# Mutating a minibinder against the OCT domain of Obg

The target was the OCT domain of the GTPase Obg from Bacillus subtilis.

Target sequence: TMENEEVPFNITRDPDGVFVLSGDSLERLFKMTDFSRDESVKRFARQMRGMGVDEALRERGAKDGDIIRLLEFEFEFID

Starting binder, 88 residues long: MSKKEKIKYIKKSLKKLEKIGEKAAKNPDAKARKKTARKIVNESAKLFNMLTALGDDSKEAKEIRKGLKELFGEHMKHPPFGPETDDD

Predicted structure:
């Protein structure tokens, strides 16, 4: 039974230690971002921070240089 | 456009983007390098999503996916995770 369809994102770890970030809202925001434009990338980053992704990653033990994966794309966590 | 034609297009586009990136790395103009990197990141993501939508699990498709992911990561200069960076 689904109790909450509005979970904004989930963080899991794969066997390699990568922080795997998922969630319908995050994935749609990523897919809609025009990475060729600085303003769009900055907006995406601001949206991630506003959703609490940075804080949640830190709470899960993410440190500078750890790898974050979203939709098969890997990013370095910069702290 | 057929599935096979789409895969060929994506493969050709990946190779083209790789060469563009190699050429841009030699450009002394930092502004031009940043603009090119942003374009490569965006196009890599688009091609990857297009390929994923095809649902093709062939060896060729897996190799193209790997190449697109590597290209995206290589050129993403300001990842969106971490403290807010300046806007310079």
């Amino acid at each position: 039974t689904m109790e909450n369809e509005e979970v904004p994102f989930n963080i899991t770890r794969d066997p390699d230690g990568v922080f795997v970030l998922s969630g319908d809202s995050l994935e749609r925001l990523f897919k809609m971002t025009d990475f060729s434009r600085d303003e769009s990338v900055k907006r995406f980053a601001r949206q991630m921070r506003g959703m609490g992704v940075d804080e949640a990653l830190r709470e899960r033990g993410a440190k500078d240089g750890d790898i974050i994966r979203l939709l098969e794309f890997e990013f370095e966590f910069i702290d | 456009m057929s599935k096979k034609e789409k895969i060929k297009y994506i493969k050709k586009s990946l190779k083209k983007l790789e060469k563009i990136g190699e050429k841009a790395a030699k450009n002394p103009d930092a502004k031009a390098r940043k603009k090119t990197a942003r374009k490569i990141v965006n196009e890599s993501a688009k091609l990857f999503n297009m390929l994923t939508a095809l649902g093709d699990d062939s060896k060729e498709a897996k190799e193209i996916r790997k190449g697109l992911k590597e290209l995206f990561g290589e050129h993403m200069k300001h990842p969106p995770f971490g403290p807010e960076t300046d806007d310079d």

The site on the target spanned helices, strands and loops. It combined hydrophobic residues, including F35, V41, F44, M48, F73, F75 and I78, with charged ones such as D38, K42, R49, E72 and E76.

All structures and binding effects described here are model predictions, and experiments might show something different. Each design was made from, and compared with, the best one so far, called the working design.

## R38L, F48W and P83Y

Computationally, the binder carrying R38L, F48W and P83Y bound less favorably than the starting design. The mutations removed a positive charge and enlarged an aromatic ring in helix 2, and replaced a loop proline with tyrosine. Neither binder could be placed reliably on the target, so contacts could not explain the result. All three were dropped.

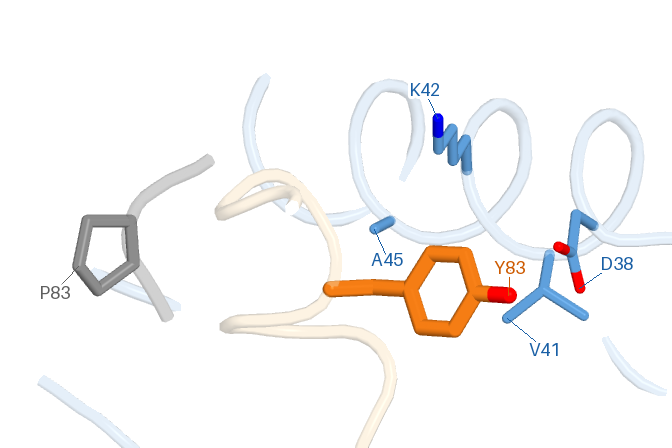
P83Y near target D38, V41, K42 and A45, with the old binder laid onto the new pose, the old side chain gray, the new one orange and target residues blue. Here and below, any dashes link polar atoms that lie close in one sampled model; only those that persist from model to model count as bonds in the text.

## F48L

The prediction marked the F48L design as probably a worse binder. Leucine kept this helix 2 position hydrophobic while removing its ring, but the binding geometry remained uncertain. The starting sequence stayed as the working design.

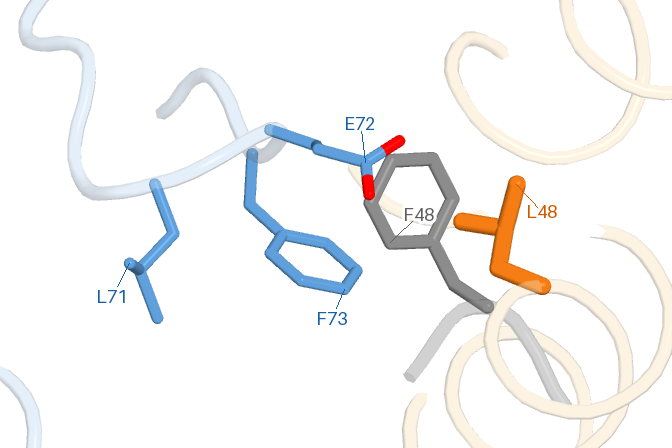
F48L beside target L71, E72 and F73.

## E18Q

Compared with the working design, E18Q probably loosened predicted binding. It replaced an acid in helix 1 with a neutral amide of similar size. There was still no dependable interface to interpret, and the mutation was set aside.

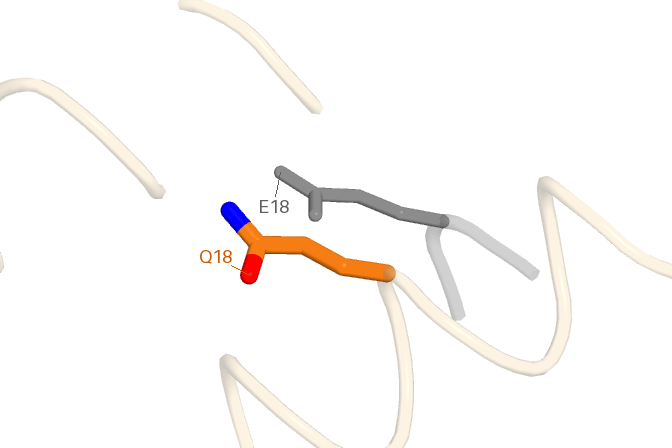
E18Q, with no target residue close enough to draw.

## P80I

In the calculations, the binder carrying P80I bound more favorably than the working design. The complex now had a defined arrangement, with binder I80 in helix 3 resting against target F44, A45 and F75. Isoleucine plausibly suited this nonpolar patch, and it also restored the backbone NH that proline lacks, which may have helped the helix. P80I was carried forward.

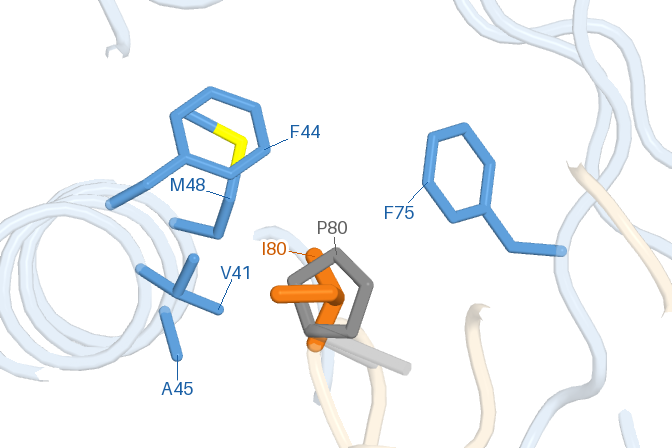
P80I among target V41, F44, A45, M48 and F75.

## H78M

The H78M design was predicted to be a worse binder. The histidine, in helix 3, had made no consistent contact with the target, yet with methionine the binder could no longer be positioned reliably. No direct contact accounted for this, and histidine stayed.

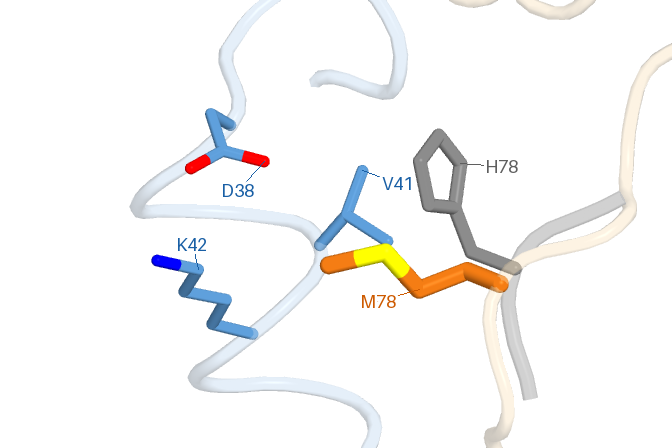
H78M with target D38, V41 and K42.

## E84P

E84P produced modelled binding about equal to that of the working design. Glutamate and proline at this loop position both lay against target R49. Elsewhere, binder D87 gained a salt bridge with target K42 but also approached the like-charged target D38, effects that may have offset each other. The mutation was not kept.

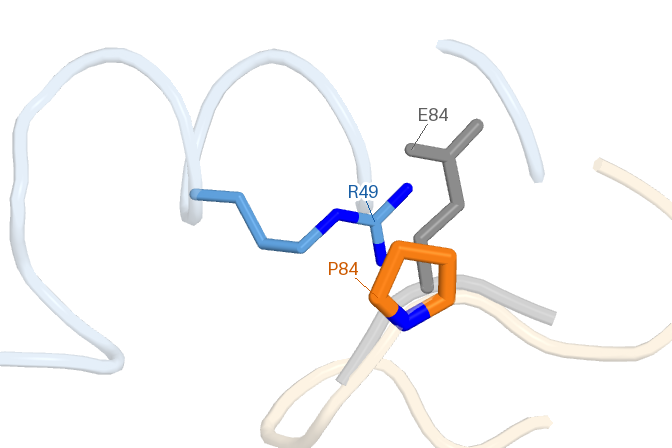
E84P next to target R49.

## E84L

Computationally, the binder carrying E84L bound far more favorably than the working design. Leucine, like glutamate, lay against target R49. Since proline had also removed the charge without benefit, leucine may have offered a better fit to the nonpolar stem of the arginine.

The wider interface shifted too. Binder R38 and V41 gained contacts with target K42 and V41, respectively, while binder F48, I80 and F81 lost theirs with target F73, F75 and L21. The gain therefore need not have been purely local. E84L joined P80I in the working design.

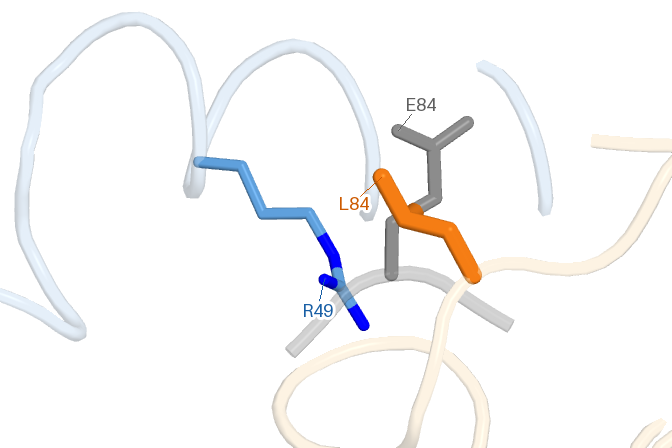
E84L next to target R49.

## I80P

The prediction marked the I80P design as a far worse binder. Binder I80 had been touching target F44 and M48 while its backbone hydrogen-bonded to target R49. Restoring proline left the binding geometry uncertain again, supporting the idea that isoleucine anchored this part of helix 3. Isoleucine was retained.

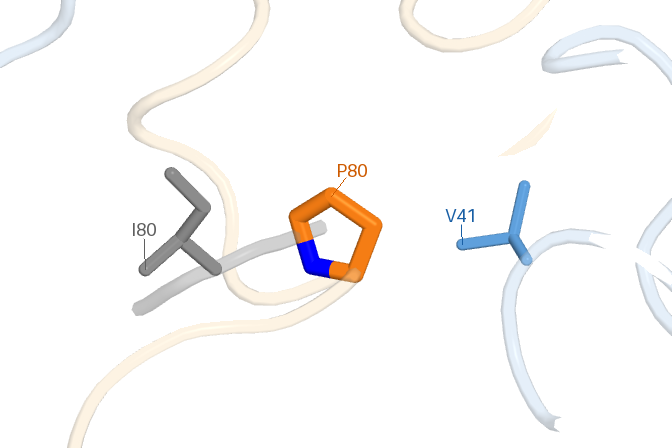
I80P near target V41, with the old binder laid onto the new pose.

## P79L

Compared with the working design, P79L produced tighter predicted binding. This helix 3 position kept its backbone hydrogen bond to target R49 but lost its contact with target V41. Nearby, binder H78 reached target I78, and binder I80 regained target F75 while giving up its own hydrogen bond to R49. Leucine added no packing itself, so removing proline may have let its neighbors settle better. P79L was carried forward.

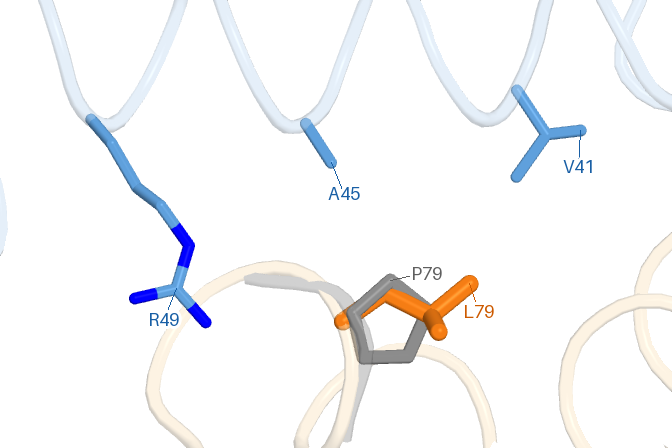
P79L with target V41, A45 and R49.

## T36V, S44A and H78E

In the model, the binder carrying T36V, S44A and H78E bound comparably to the working design. Positions 36 and 44 in helix 2 had no lasting target contact before or after. In helix 3, glutamate only grazed target I78, where histidine had rested against it. Binder D88 gained a salt bridge with target R49, but other contacts disappeared, including that of binder I80 with target F44. The individual effects could not be separated, and none of the mutations was kept.

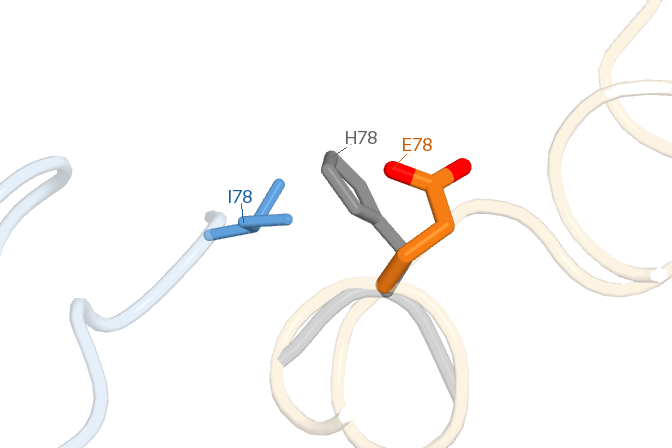
H78E beside target I78.

## K77H

The K77H design was predicted to be a much worse binder. Lysine at this helix 3 position had touched target E76 and I78 and formed a salt bridge with E76. Histidine exchanged that bridge for a hydrogen bond to the E76 backbone and also met target F75. Meanwhile, binder F72, H78 and I80 lost contacts with target F75, I78 and F44, respectively. A ring pressed against the target strand may have disturbed the surrounding fit. The mutation was dropped.

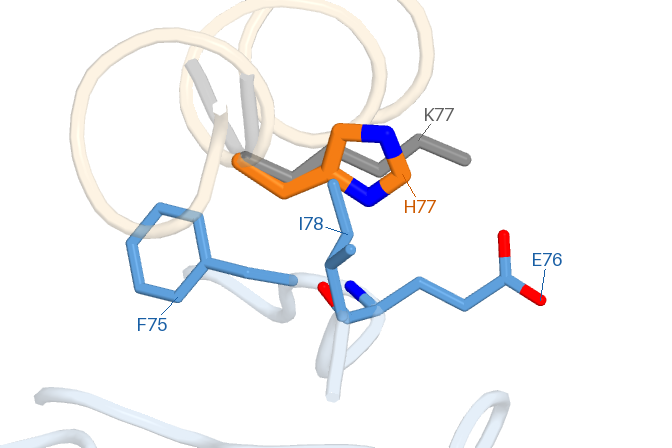
K77H alongside target F75, E76 and I78.

## F48L, E74L and K77S

Together, F48L, E74L and K77S produced slightly tighter computed binding than the working design. In helix 2, L48 settled against target F73, which phenylalanine had only brushed. In helix 3, L74 lightly touched target E76, where glutamate had made no stable contact. Serine at 77 gave up the salt bridge and the contact with target I78, but hydrogen-bonded to the backbone of target E76.

The salt bridge thus appeared dispensable in this setting. No single mutation could take the credit, and the earlier test of F48L alone had used a binder with no defined placement. All three were carried forward.

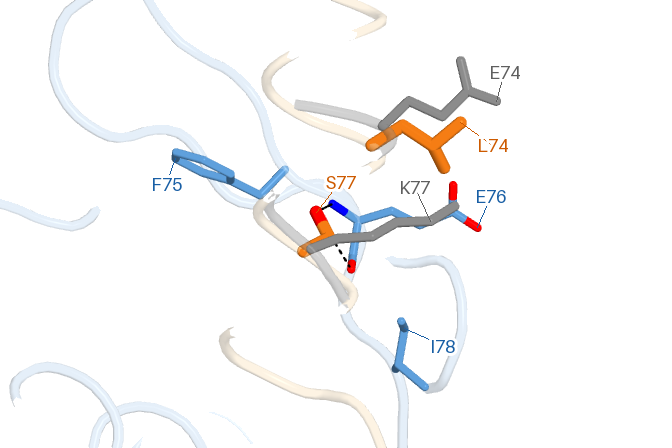
K77S and E74L alongside target F75, E76 and I78.

## S77P

Computationally, the binder carrying S77P bound far less favorably than the working design. Proline touched target F75, E76 and I78 but lacked serine's hydrogen bond to the E76 backbone. Among other shifts, binder R38 lost its salt bridge with target D38. Like histidine, proline put a ring against target F75, and it may also have strained helix 3. Serine stayed.

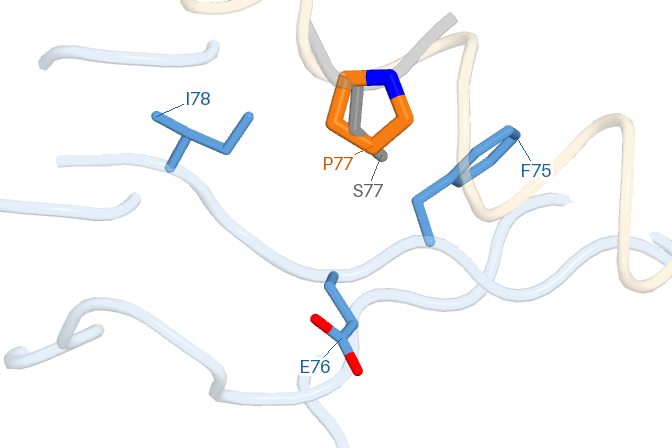
S77P alongside target F75, E76 and I78.

## H75M

The prediction marked H75M as a roughly neutral change. Neither side chain at this helix 3 position consistently reached the target. Helix 2 gained contacts with target S36 and D38, while binder M76 lost those with target V41 and A45, perhaps an even trade. The working design was unchanged.

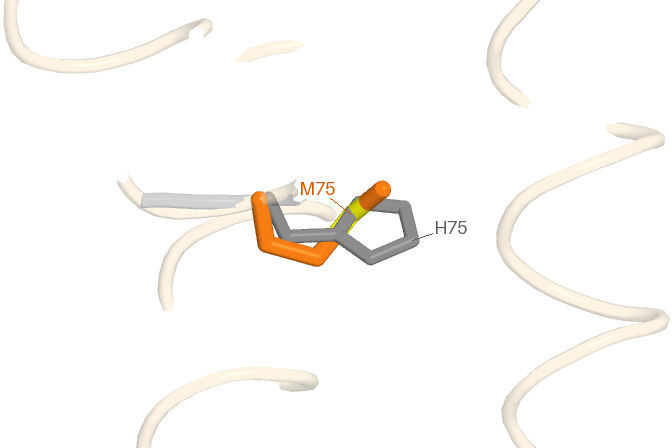
H75M, with no target residue close enough to draw.

## G82W

G82W produced predicted binding about equivalent to that of the working design. The loop glycine had hydrogen-bonded through its backbone to target R49, whereas tryptophan leaned on target I78. A salt bridge formed between binder D88 and target R49, and another broke between binder K69 and target E72. The added bulk brought no evident net gain, and glycine was retained.

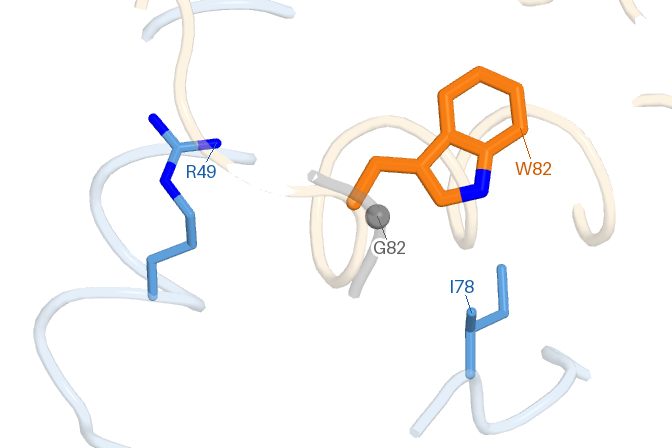
G82W with target R49 and I78.

## The resulting binder

The best design carried F48L, E74L, K77S, P79L, I80 in place of the original proline (P80I), and E84L. It was predicted to bind far better than the start, and its interface was modelled with confidence.

Final sequence: MSKKEKIKYIKKSLKKLEKIGEKAAKNPDAKARKKTARKIVNESAKLLNMLTALGDDSKEAKEIRKGLKELFGLHMSHLIFGPLTDDD

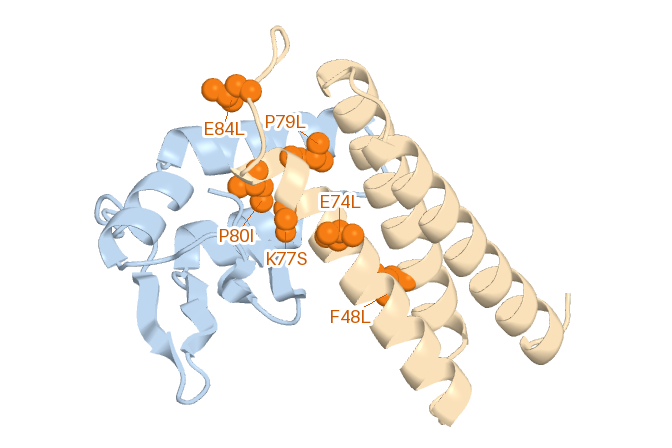
The final complex, with the target pale blue, the binder pale orange and side chains that differ from the start as orange spheres.

## What this target wants from a binder

The predictions favored a hydrophobic face on helix 3. Binder F72 and M76 covered target aromatics including F30, F35, F44 and F75, I80 sat against target A45 and M48, and F81 reached target V53, L57, I68 and F77. From helix 2, V41 and A45 met target F35, L48 met target F73, and N42 hydrogen-bonded to the target backbone. Binder R38 and K69 formed salt bridges with target D38 and E72. Most of these positions were never varied, so their roles were inferred from contacts alone.

The clearest predicted preferences were for isoleucine at binder position 80 and leucine at 79 and 84. These surrounded target R49, which hydrogen-bonded to the binder backbone at 79, 80 and 82 and lay against L84. At binder position 77, the models accepted lysine or serine, polar side chains without rings that engaged target E76.

The predictions disfavored proline at binder positions 77, 79 and 80, histidine at 77 and methionine at 78. They gave no reward for methionine at 75 or tryptophan at 82, suggesting that added hydrophobic surface helped only at particular positions.